The target is a SnoaL-like domain-containing protein from Pseudomonadota.

Target sequence: MKELTRKMVDAVGDAFNANDIDEVMQYFAPNAIFDHAVGTEEHGVRFQGADVIRGVFSGLFEKVDNVHWETLACGIVANKAYCEYRRTAKHKDGTTEEYLSVDILTFKDGMIVHKDTYYKQRNA

Starting antibody Fv, with VH and VL each numbered sequentially: VH: QVQLQESGPGLVKPSETLSLTCTVSGFPVEKYFVHWVRQAPGKGLEWLGVIRNEFGDHYNTPFTSRLTISVDTSKNQFSLKLSSVTAADTAVYYCARMGLYVLDHWGQGTLVTVSS VL: EIVLTQSPDFQSVTPKEKVTITCRASQSVSSYLHWYQQKPDQSPKLLIKHATELESGIPSRFSGSGSGTDFTLTINSLEAEDAATYYCQQSNELSLTFGQGTKLEIK

This is the structural model for those sequences.
Amino acid sequence: MKELTRKMVDAVGDAFNANDIDEVMQYFAPNAIFDHAVGTEEHGVRFQGADVIRGVFSGLFEKVDNVHWETLACGIVANKAYCEYRRTAKHKDGTTEEYLSVDILTFKDGMIVHKDTYYKQRNA
Amino acid sequence: QVQLQESGPGLVKPSETLSLTCTVSGFPVEKYFVHWVRQAPGKGLEWLGVIRNEFGDHYNTPFTSRLTISVDTSKNQFSLKLSSVTAADTAVYYCARMGLYVLDHWGQGTLVTVSS
Amino acid sequence: EIVLTQSPDFQSVTPKEKVTITCRASQSVSSYLHWYQQKPDQSPKLLIKHATELESGIPSRFSGSGSGTDFTLTINSLEAEDAATYYCQQSNELSLTFGQGTKLEIK
């Protein structure tokens, strides 16, 4: 197995920044888990399986003119990537948002098996 | 239109290295997993391994010491090398593209015979 | 490794009959099980993806059902051109695995 590289992590980021659901889903394992930053459980709302995850991200891409994750820093430890982003979105209703976030991405066999998302919630 | 085409020698001597090429078109080669599958005469399908560009590969356990799968993105080509072949490696070899967890496009296959 | 066991291995069938082929997985593959048809000297052709979804261009007499460990491919009214070998395949995890195949022949 190849070690996880920054180039592999950047390829995932490029797919998300293309806002292309078919490209994004090629990086997720069929049994992957996406843990949203918000929810009542310790891990937030847990989305189990690629079909559910597809629905979440396709829904996001349908609501925006564009969403973008600018990489601020990325560290790799074994099969995990810890990536800091500035996330910006321009919604189709004209509203905009910008916040800092962290993803912890766990890889197995070149695919994401866990995406664990944290972000600064802005309540102004 | 997605297309995959296998090519290589039809005959390989025992103990030598089998080398095959899969030439592809109709999709961005660096963004898709391409799998290799073989089928011995009269037998079922056997998965060999997978690659997506140089970032992700995985080989079936019996082949980890003999199999190399690679990609040349400038030529839209995937390659398979299987070393130290025996008669048991005689098969039709297929390359196939994975589209959302399913092998949706297959090459036509190429027969490789291992014989003295 | 996930082992897929098909039943039957072989069946001689009459046109217009209903044919059922089963595939049993050694552990759950959720819905990530697919069916292929292979005719002599041809590459496998995708019929059913994700257990139940008919691939574009495949006749509606083919259907798939099941989830988890037990799956079925059904041909509701067999036609002569359906004589082939049928394989199930799981993509829930690597290594990918195939069933041993089911050969259908016309009587």

All structures and effects on binding were computed, not measured.

## Mutant 1: VH Tyr101→Trp

Engineered into the starting design, the first baseline, VH Tyr101→Trp loosened predicted binding. In CDR-H3, the tyrosine had hydrogen-bonded to the backbone of target Met25 and Phe28 and rested against Phe28, Ala29, Pro30 and Ala50. The tryptophan could not be placed reliably, so a poor fit for its larger ring was only a possible explanation.

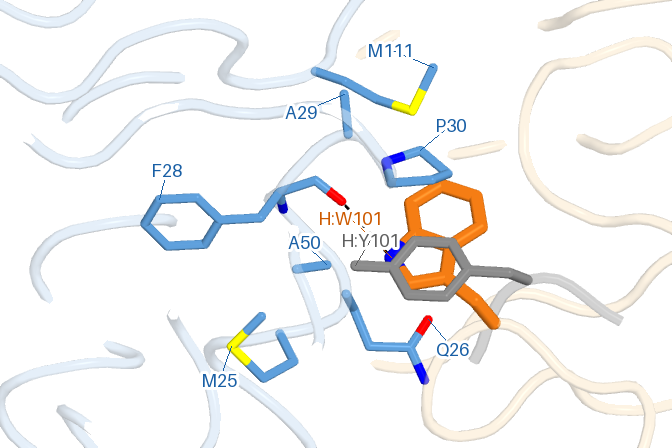
VH Tyr101→Trp, with the old side chain gray, the new one orange, and target residues including Met25, Phe28 and Pro30 blue. Throughout, dashed lines are the polar contacts of just the one model drawn; a bond that most other predictions lack is treated as absent in the text.

## Mutant 2: VL Asn92→Tyr

Given VL Asn92→Tyr, the model expected improved binding. The CDR-L3 asparagine had only grazed target Pro30 and Asn31, whereas tyrosine lay against both. Aromatic rings pair well with proline, which may have outweighed losses elsewhere, including hydrogen bonds from VH His58 to target Asp109 and from VL Tyr32 to the target Pro30 backbone. This mutant became the baseline.

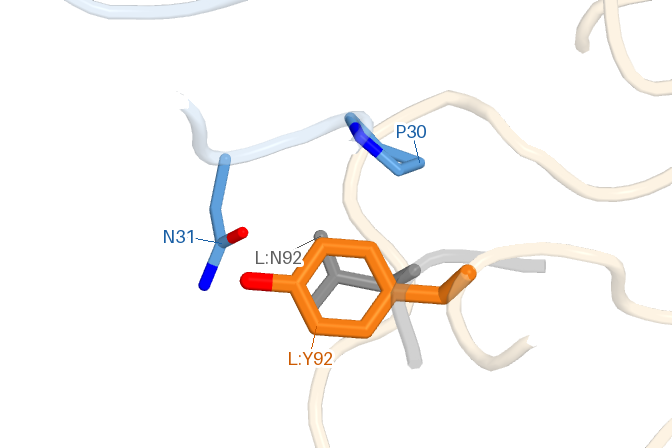
VL Asn92→Tyr with target Pro30 and Asn31.

## Mutant 3: VH Asp57→Glu

With VH Asp57→Glu made, binding was predicted to be comparable to the baseline's. The CDR-H2 aspartate had no lasting contact with the target, and the longer glutamate merely brushed target Met1. The edit preserved the charge, added little to the interface and was not kept.

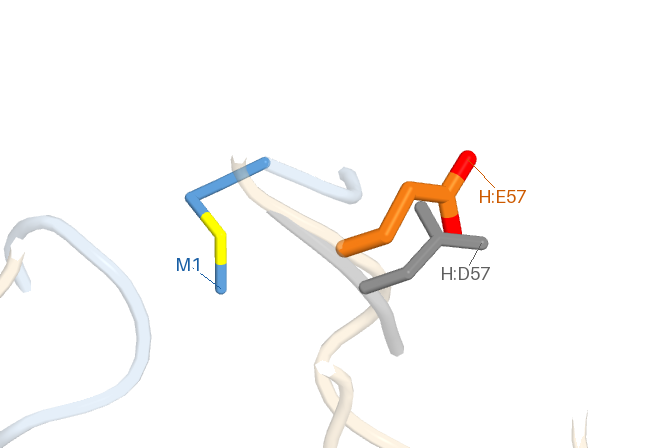
VH Asp57→Glu with target Met1.

## Mutant 4: VH His58→Lys

According to the model, VH His58→Lys likely enhanced binding. In the baseline, this CDR-H2 histidine no longer held the target steadily. Lysine, longer and more reliably positive, lay against target Asp109 and formed a salt bridge with it, while VL Leu94 regained contact with the same aspartate. Charge pairing was the plausible cause, and the edit was carried forward.

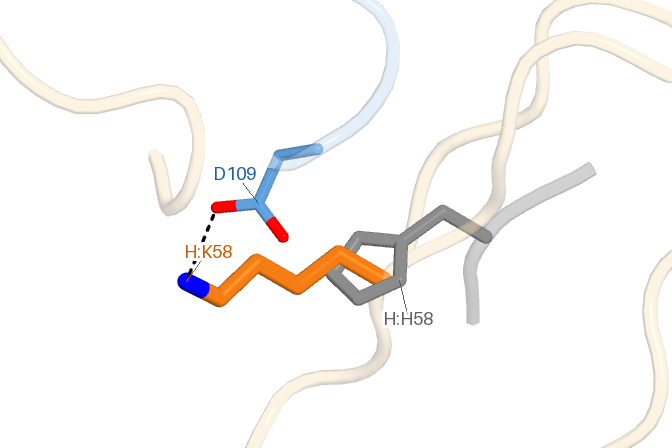
VH His58→Lys with target Asp109.

## Mutant 5: VH Arg52→Gly

Binding was computed for VH Arg52→Gly, which hurt it severely. From CDR-H2, arginine had donated a hydrogen bond to the backbone of target Gln26 and leaned on Tyr27. Glycine, lacking a side chain, did neither. A contact gained between VH Lys31 and target Glu23 apparently could not compensate, and the arginine stayed.

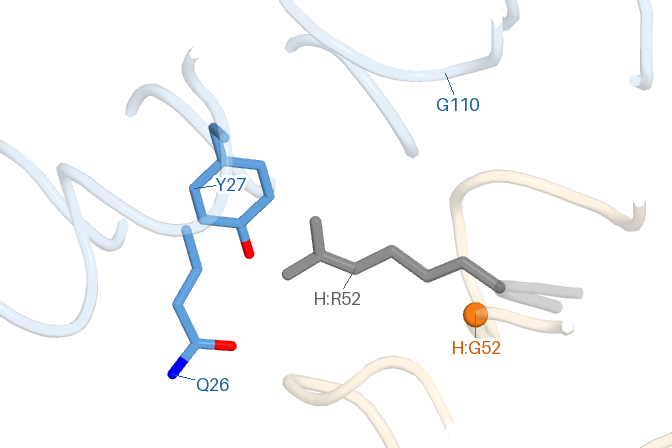
VH Arg52→Gly with target Gln26, Tyr27 and Gly110.

## Mutant 6: VH Gly56→Trp

The binder bearing VH Gly56→Trp was predicted to engage the target less tightly than the baseline. The CDR-H2 glycine had only skimmed target Lys2. Tryptophan reached target Met1, Asp109 and Gly110, and VH Asp57 gained a salt bridge to target Lys2, but VH Phe55 lost its hold on target Tyr27 and Gly110. The added bulk may have displaced a more useful neighbor, and the edit was dropped.

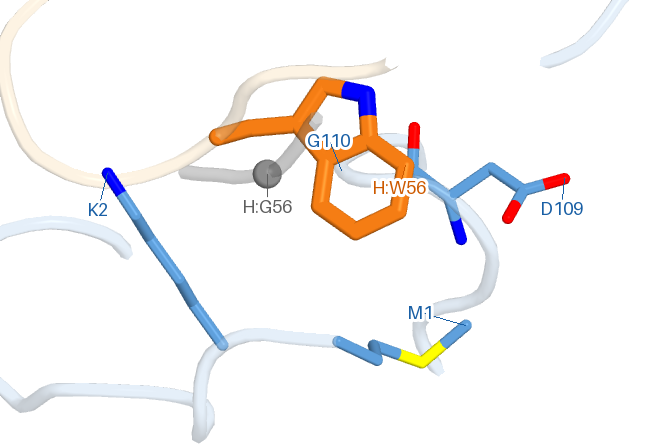
VH Gly56→Trp with target Met1, Lys2, Asp109 and Gly110.

## Mutant 7: VH Arg52→Met

Introduced into the baseline, VH Arg52→Met greatly loosened modelled binding and was not kept. Methionine is long and flexible, but lacks the guanidinium group that lets arginine donate hydrogen bonds. Losing the bond to the target Gln26 backbone was a plausible cause, although the methionine's placement was too uncertain to confirm this.

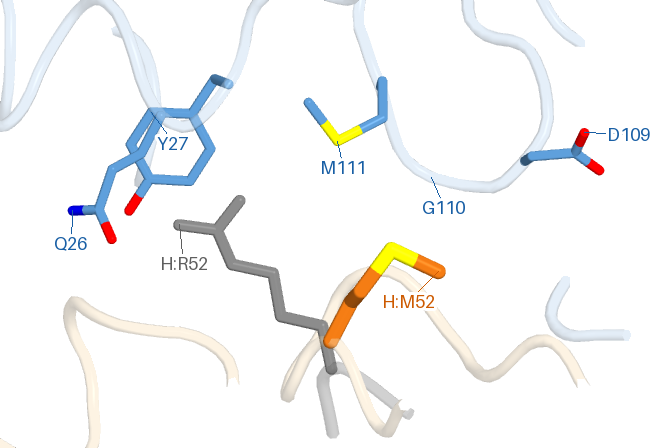
VH Arg52→Met with target residues including Gln26, Tyr27 and Met111.

## Mutant 8: VL Tyr92→Arg

For VL Tyr92→Arg, the model expected diminished binding. Arginine retained the contact with target Asn31 but not with Pro30, and VL Leu94 came away from target Asp109. Gains elsewhere, including a salt bridge from VH Glu54 to target Lys7, did not make up the difference. Like the asparagine before it, arginine suggested that covering target Pro30 mattered. Tyrosine remained.

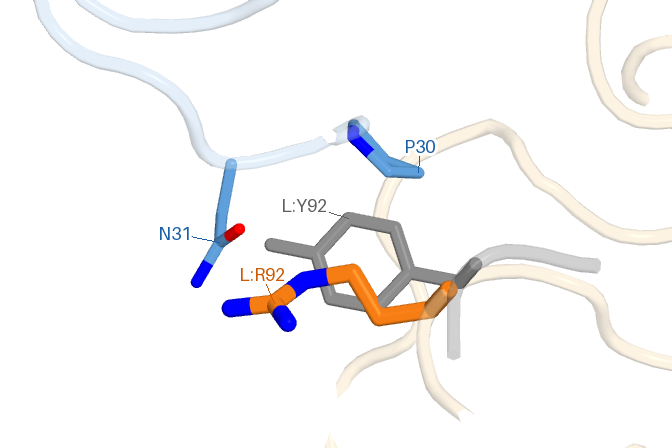
VL Tyr92→Arg with target Pro30 and Asn31.

## Mutant 9: VH Tyr101→Gly

Once VH Tyr101→Gly was made, predicted binding was far poorer. In the baseline, the tyrosine sat against target Phe28, Pro30 and Met111 and bonded to the backbone of Met25 and Phe28. Glycine gave up all of this, and VH Arg52 also lost its hydrogen bond to target Gln26. Removing the ring seemed to unsettle the wider interface, and the baseline stood.

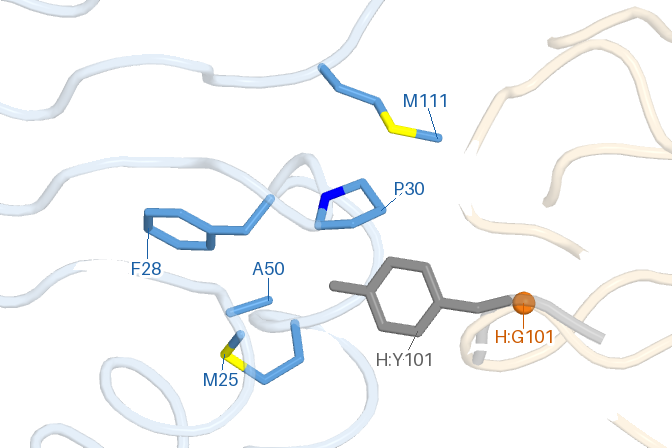
VH Tyr101→Gly with target residues including Met25, Phe28, Pro30 and Met111.

## Mutant 10: VH Phe33→Thr

By the model's account, VH Phe33→Thr likely weakened binding a great deal. The CDR-H1 phenylalanine had covered target Gly110 and Met111, while the small, polar threonine found no stable contact. VH Arg52 and VH Phe55 also separated from target Tyr27, and VL Leu94 from target Asp109. The ring, which probably supported these neighbors, was retained.

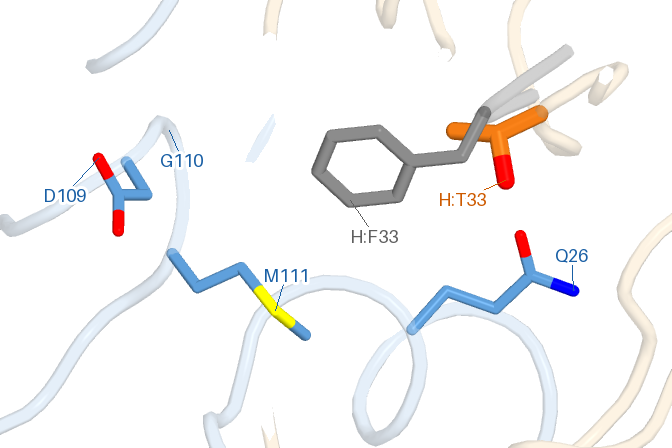
VH Phe33→Thr with target Gln26, Asp109, Gly110 and Met111.

## Mutant 11: VH Tyr101→Phe

Binding was modelled for VH Tyr101→Phe, which neither helped nor hurt appreciably. Phenylalanine lost the hydrogen bonds to target Met25 and Phe28 and the packing against Phe28, yet still met Pro30 and Met111. Taken with glycine and tryptophan, this suggested that a ring of suitable size mattered more than the hydroxyl. The baseline kept tyrosine.

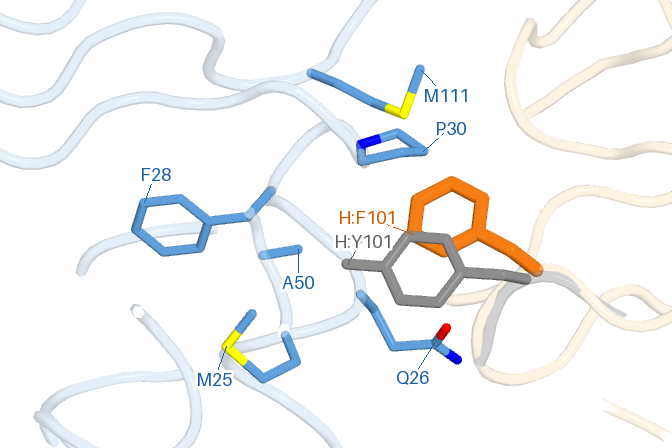
VH Tyr101→Phe with target residues including Met25, Phe28, Pro30 and Met111.

## Mutant 12: VH Asn53→Arg

The binder carrying VH Asn53→Arg was expected to hold the target about as tightly as the baseline. The CDR-H2 asparagine had made only glancing contact with target Lys2, and arginine put a positive charge near that lysine. Like charges repel, but these flexible side chains may have eased the cost by moving. The edit was not adopted.

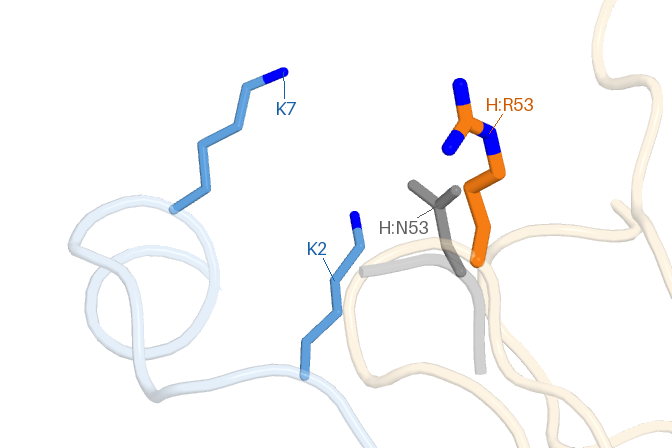
VH Asn53→Arg with target Lys2 and Lys7.

## Mutant 13: VL Ser91→Asn

Built into the baseline, VL Ser91→Asn preserved predicted binding. At this CDR-L3 position, serine and asparagine alike scarcely reached target Pro30. VH Lys31 picked up a contact with target Glu23, without evident benefit. Exchanging small polar residues here seemed to matter little, and serine stayed.

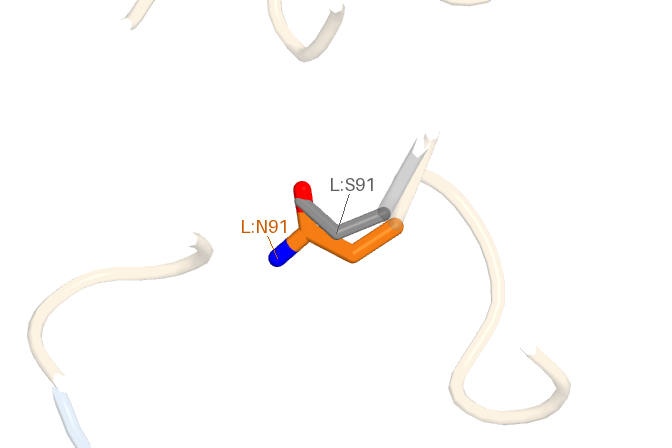
VL Ser91→Asn, with no target residue near enough to be drawn.

## Mutant 14: VH Asn53→Gly

Given VH Asn53→Gly, the model anticipated improved binding. The asparagine's faint contact with target Lys2 disappeared and glycine added none, so the contacts did not explain the result. Glycine permits backbone angles that other residues disfavor and might have relaxed CDR-H2. This mutant became the baseline.

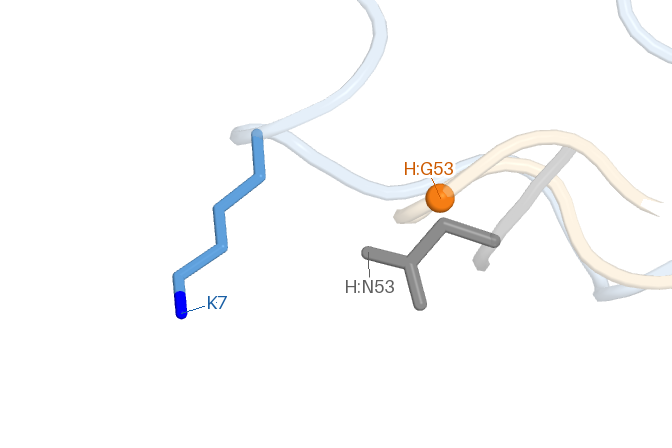
VH Asn53→Gly with target Lys7.

## Mutant 15: VH Arg52→His

With VH Arg52→His in place, binding was predicted to be much poorer. Histidine stayed against target Tyr27 and hydrogen-bonded to it, but lost arginine's bond to the Gln26 backbone. The backbones of VH Lys31 and VH Phe33 gained bonds to target Gln26, while VH Lys58 and VL Leu94 lost their packing against target Asp109. As with glycine and methionine, the missing feature may have been a long-reaching hydrogen-bond donor. Arginine was retained.

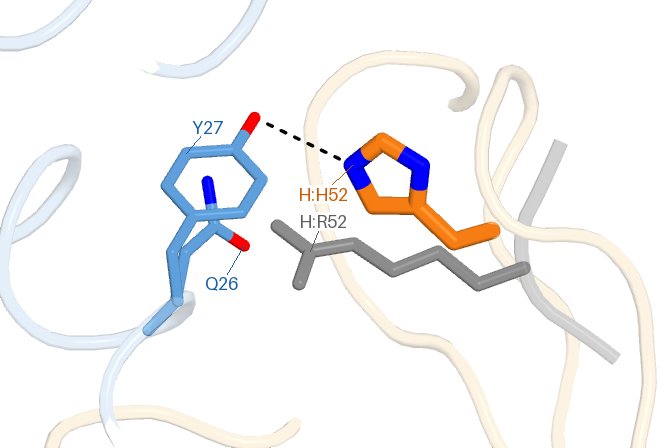
VH Arg52→His with target Gln26 and Tyr27.

## Mutant 16: VH Gly99→Tyr

From what the model indicated, VH Gly99→Tyr likely enhanced binding. The CDR-H3 glycine had made no persistent contact, whereas tyrosine settled against target Gln26. Neighboring VH Leu100 gained both packing and a backbone hydrogen bond with that glutamine, although VH Tyr32 lost contact with it. A closer fit of CDR-H3 around target Gln26 probably accounted for the gain, and the edit was kept.

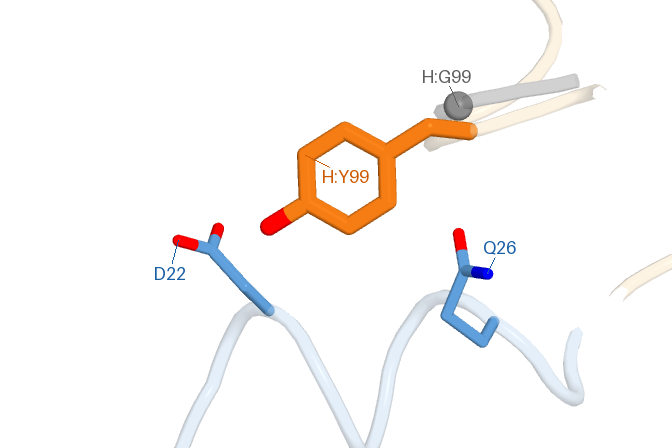
VH Gly99→Tyr with target Asp22 and Gln26.

## What the predictions favored

The best design of the series carried VH Asn53→Gly + VH His58→Lys + VH Gly99→Tyr + VL Asn92→Tyr. Its predicted binding was far better than the starting design's, and its interface was modelled with confidence.

Final sequence: VH: QVQLQESGPGLVKPSETLSLTCTVSGFPVEKYFVHWVRQAPGKGLEWLGVIRGEFGDKYNTPFTSRLTISVDTSKNQFSLKLSSVTAADTAVYYCARMYLYVLDHWGQGTLVTVSS VL: EIVLTQSPDFQSVTPKEKVTITCRASQSVSSYLHWYQQKPDQSPKLLIKHATELESGIPSRFSGSGSGTDFTLTINSLEAEDAATYYCQQSYELSLTFGQGTKLEIK

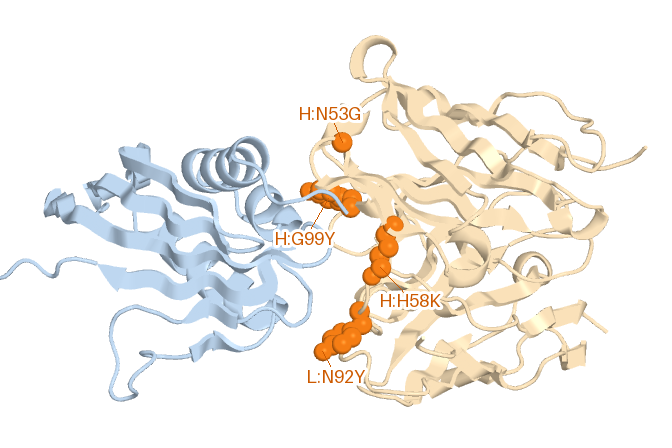
The whole final complex, with the target pale blue, the binder pale orange, and side chains that differ from the start as orange spheres.

Among the positions tested, the predictions depended most on VH 33, VH 52 and VH 101. They favored phenylalanine at VH 33 against target Met111, arginine at VH 52 reaching target Tyr27 and the Gln26 backbone, and tyrosine or phenylalanine at VH 101 against target Pro30 and Met111. Around this core, they preferred tyrosine at VL 92 over target Pro30 and Asn31, lysine at VH 58 opposite target Asp109, and tyrosine at VH 99 beside target Gln26. Glycine was favored at VH 53, for reasons the contacts left open.

The predictions argued against replacing VH Arg52, removing the rings at VH 33, VH 101 or VL 92, and putting tryptophan at VH 56 or VH 101. Conservative swaps at VH 57 and VL 91 made little difference. New contacts alone did not ensure tighter predicted binding, and each had to be weighed against what the rest of the interface gave up.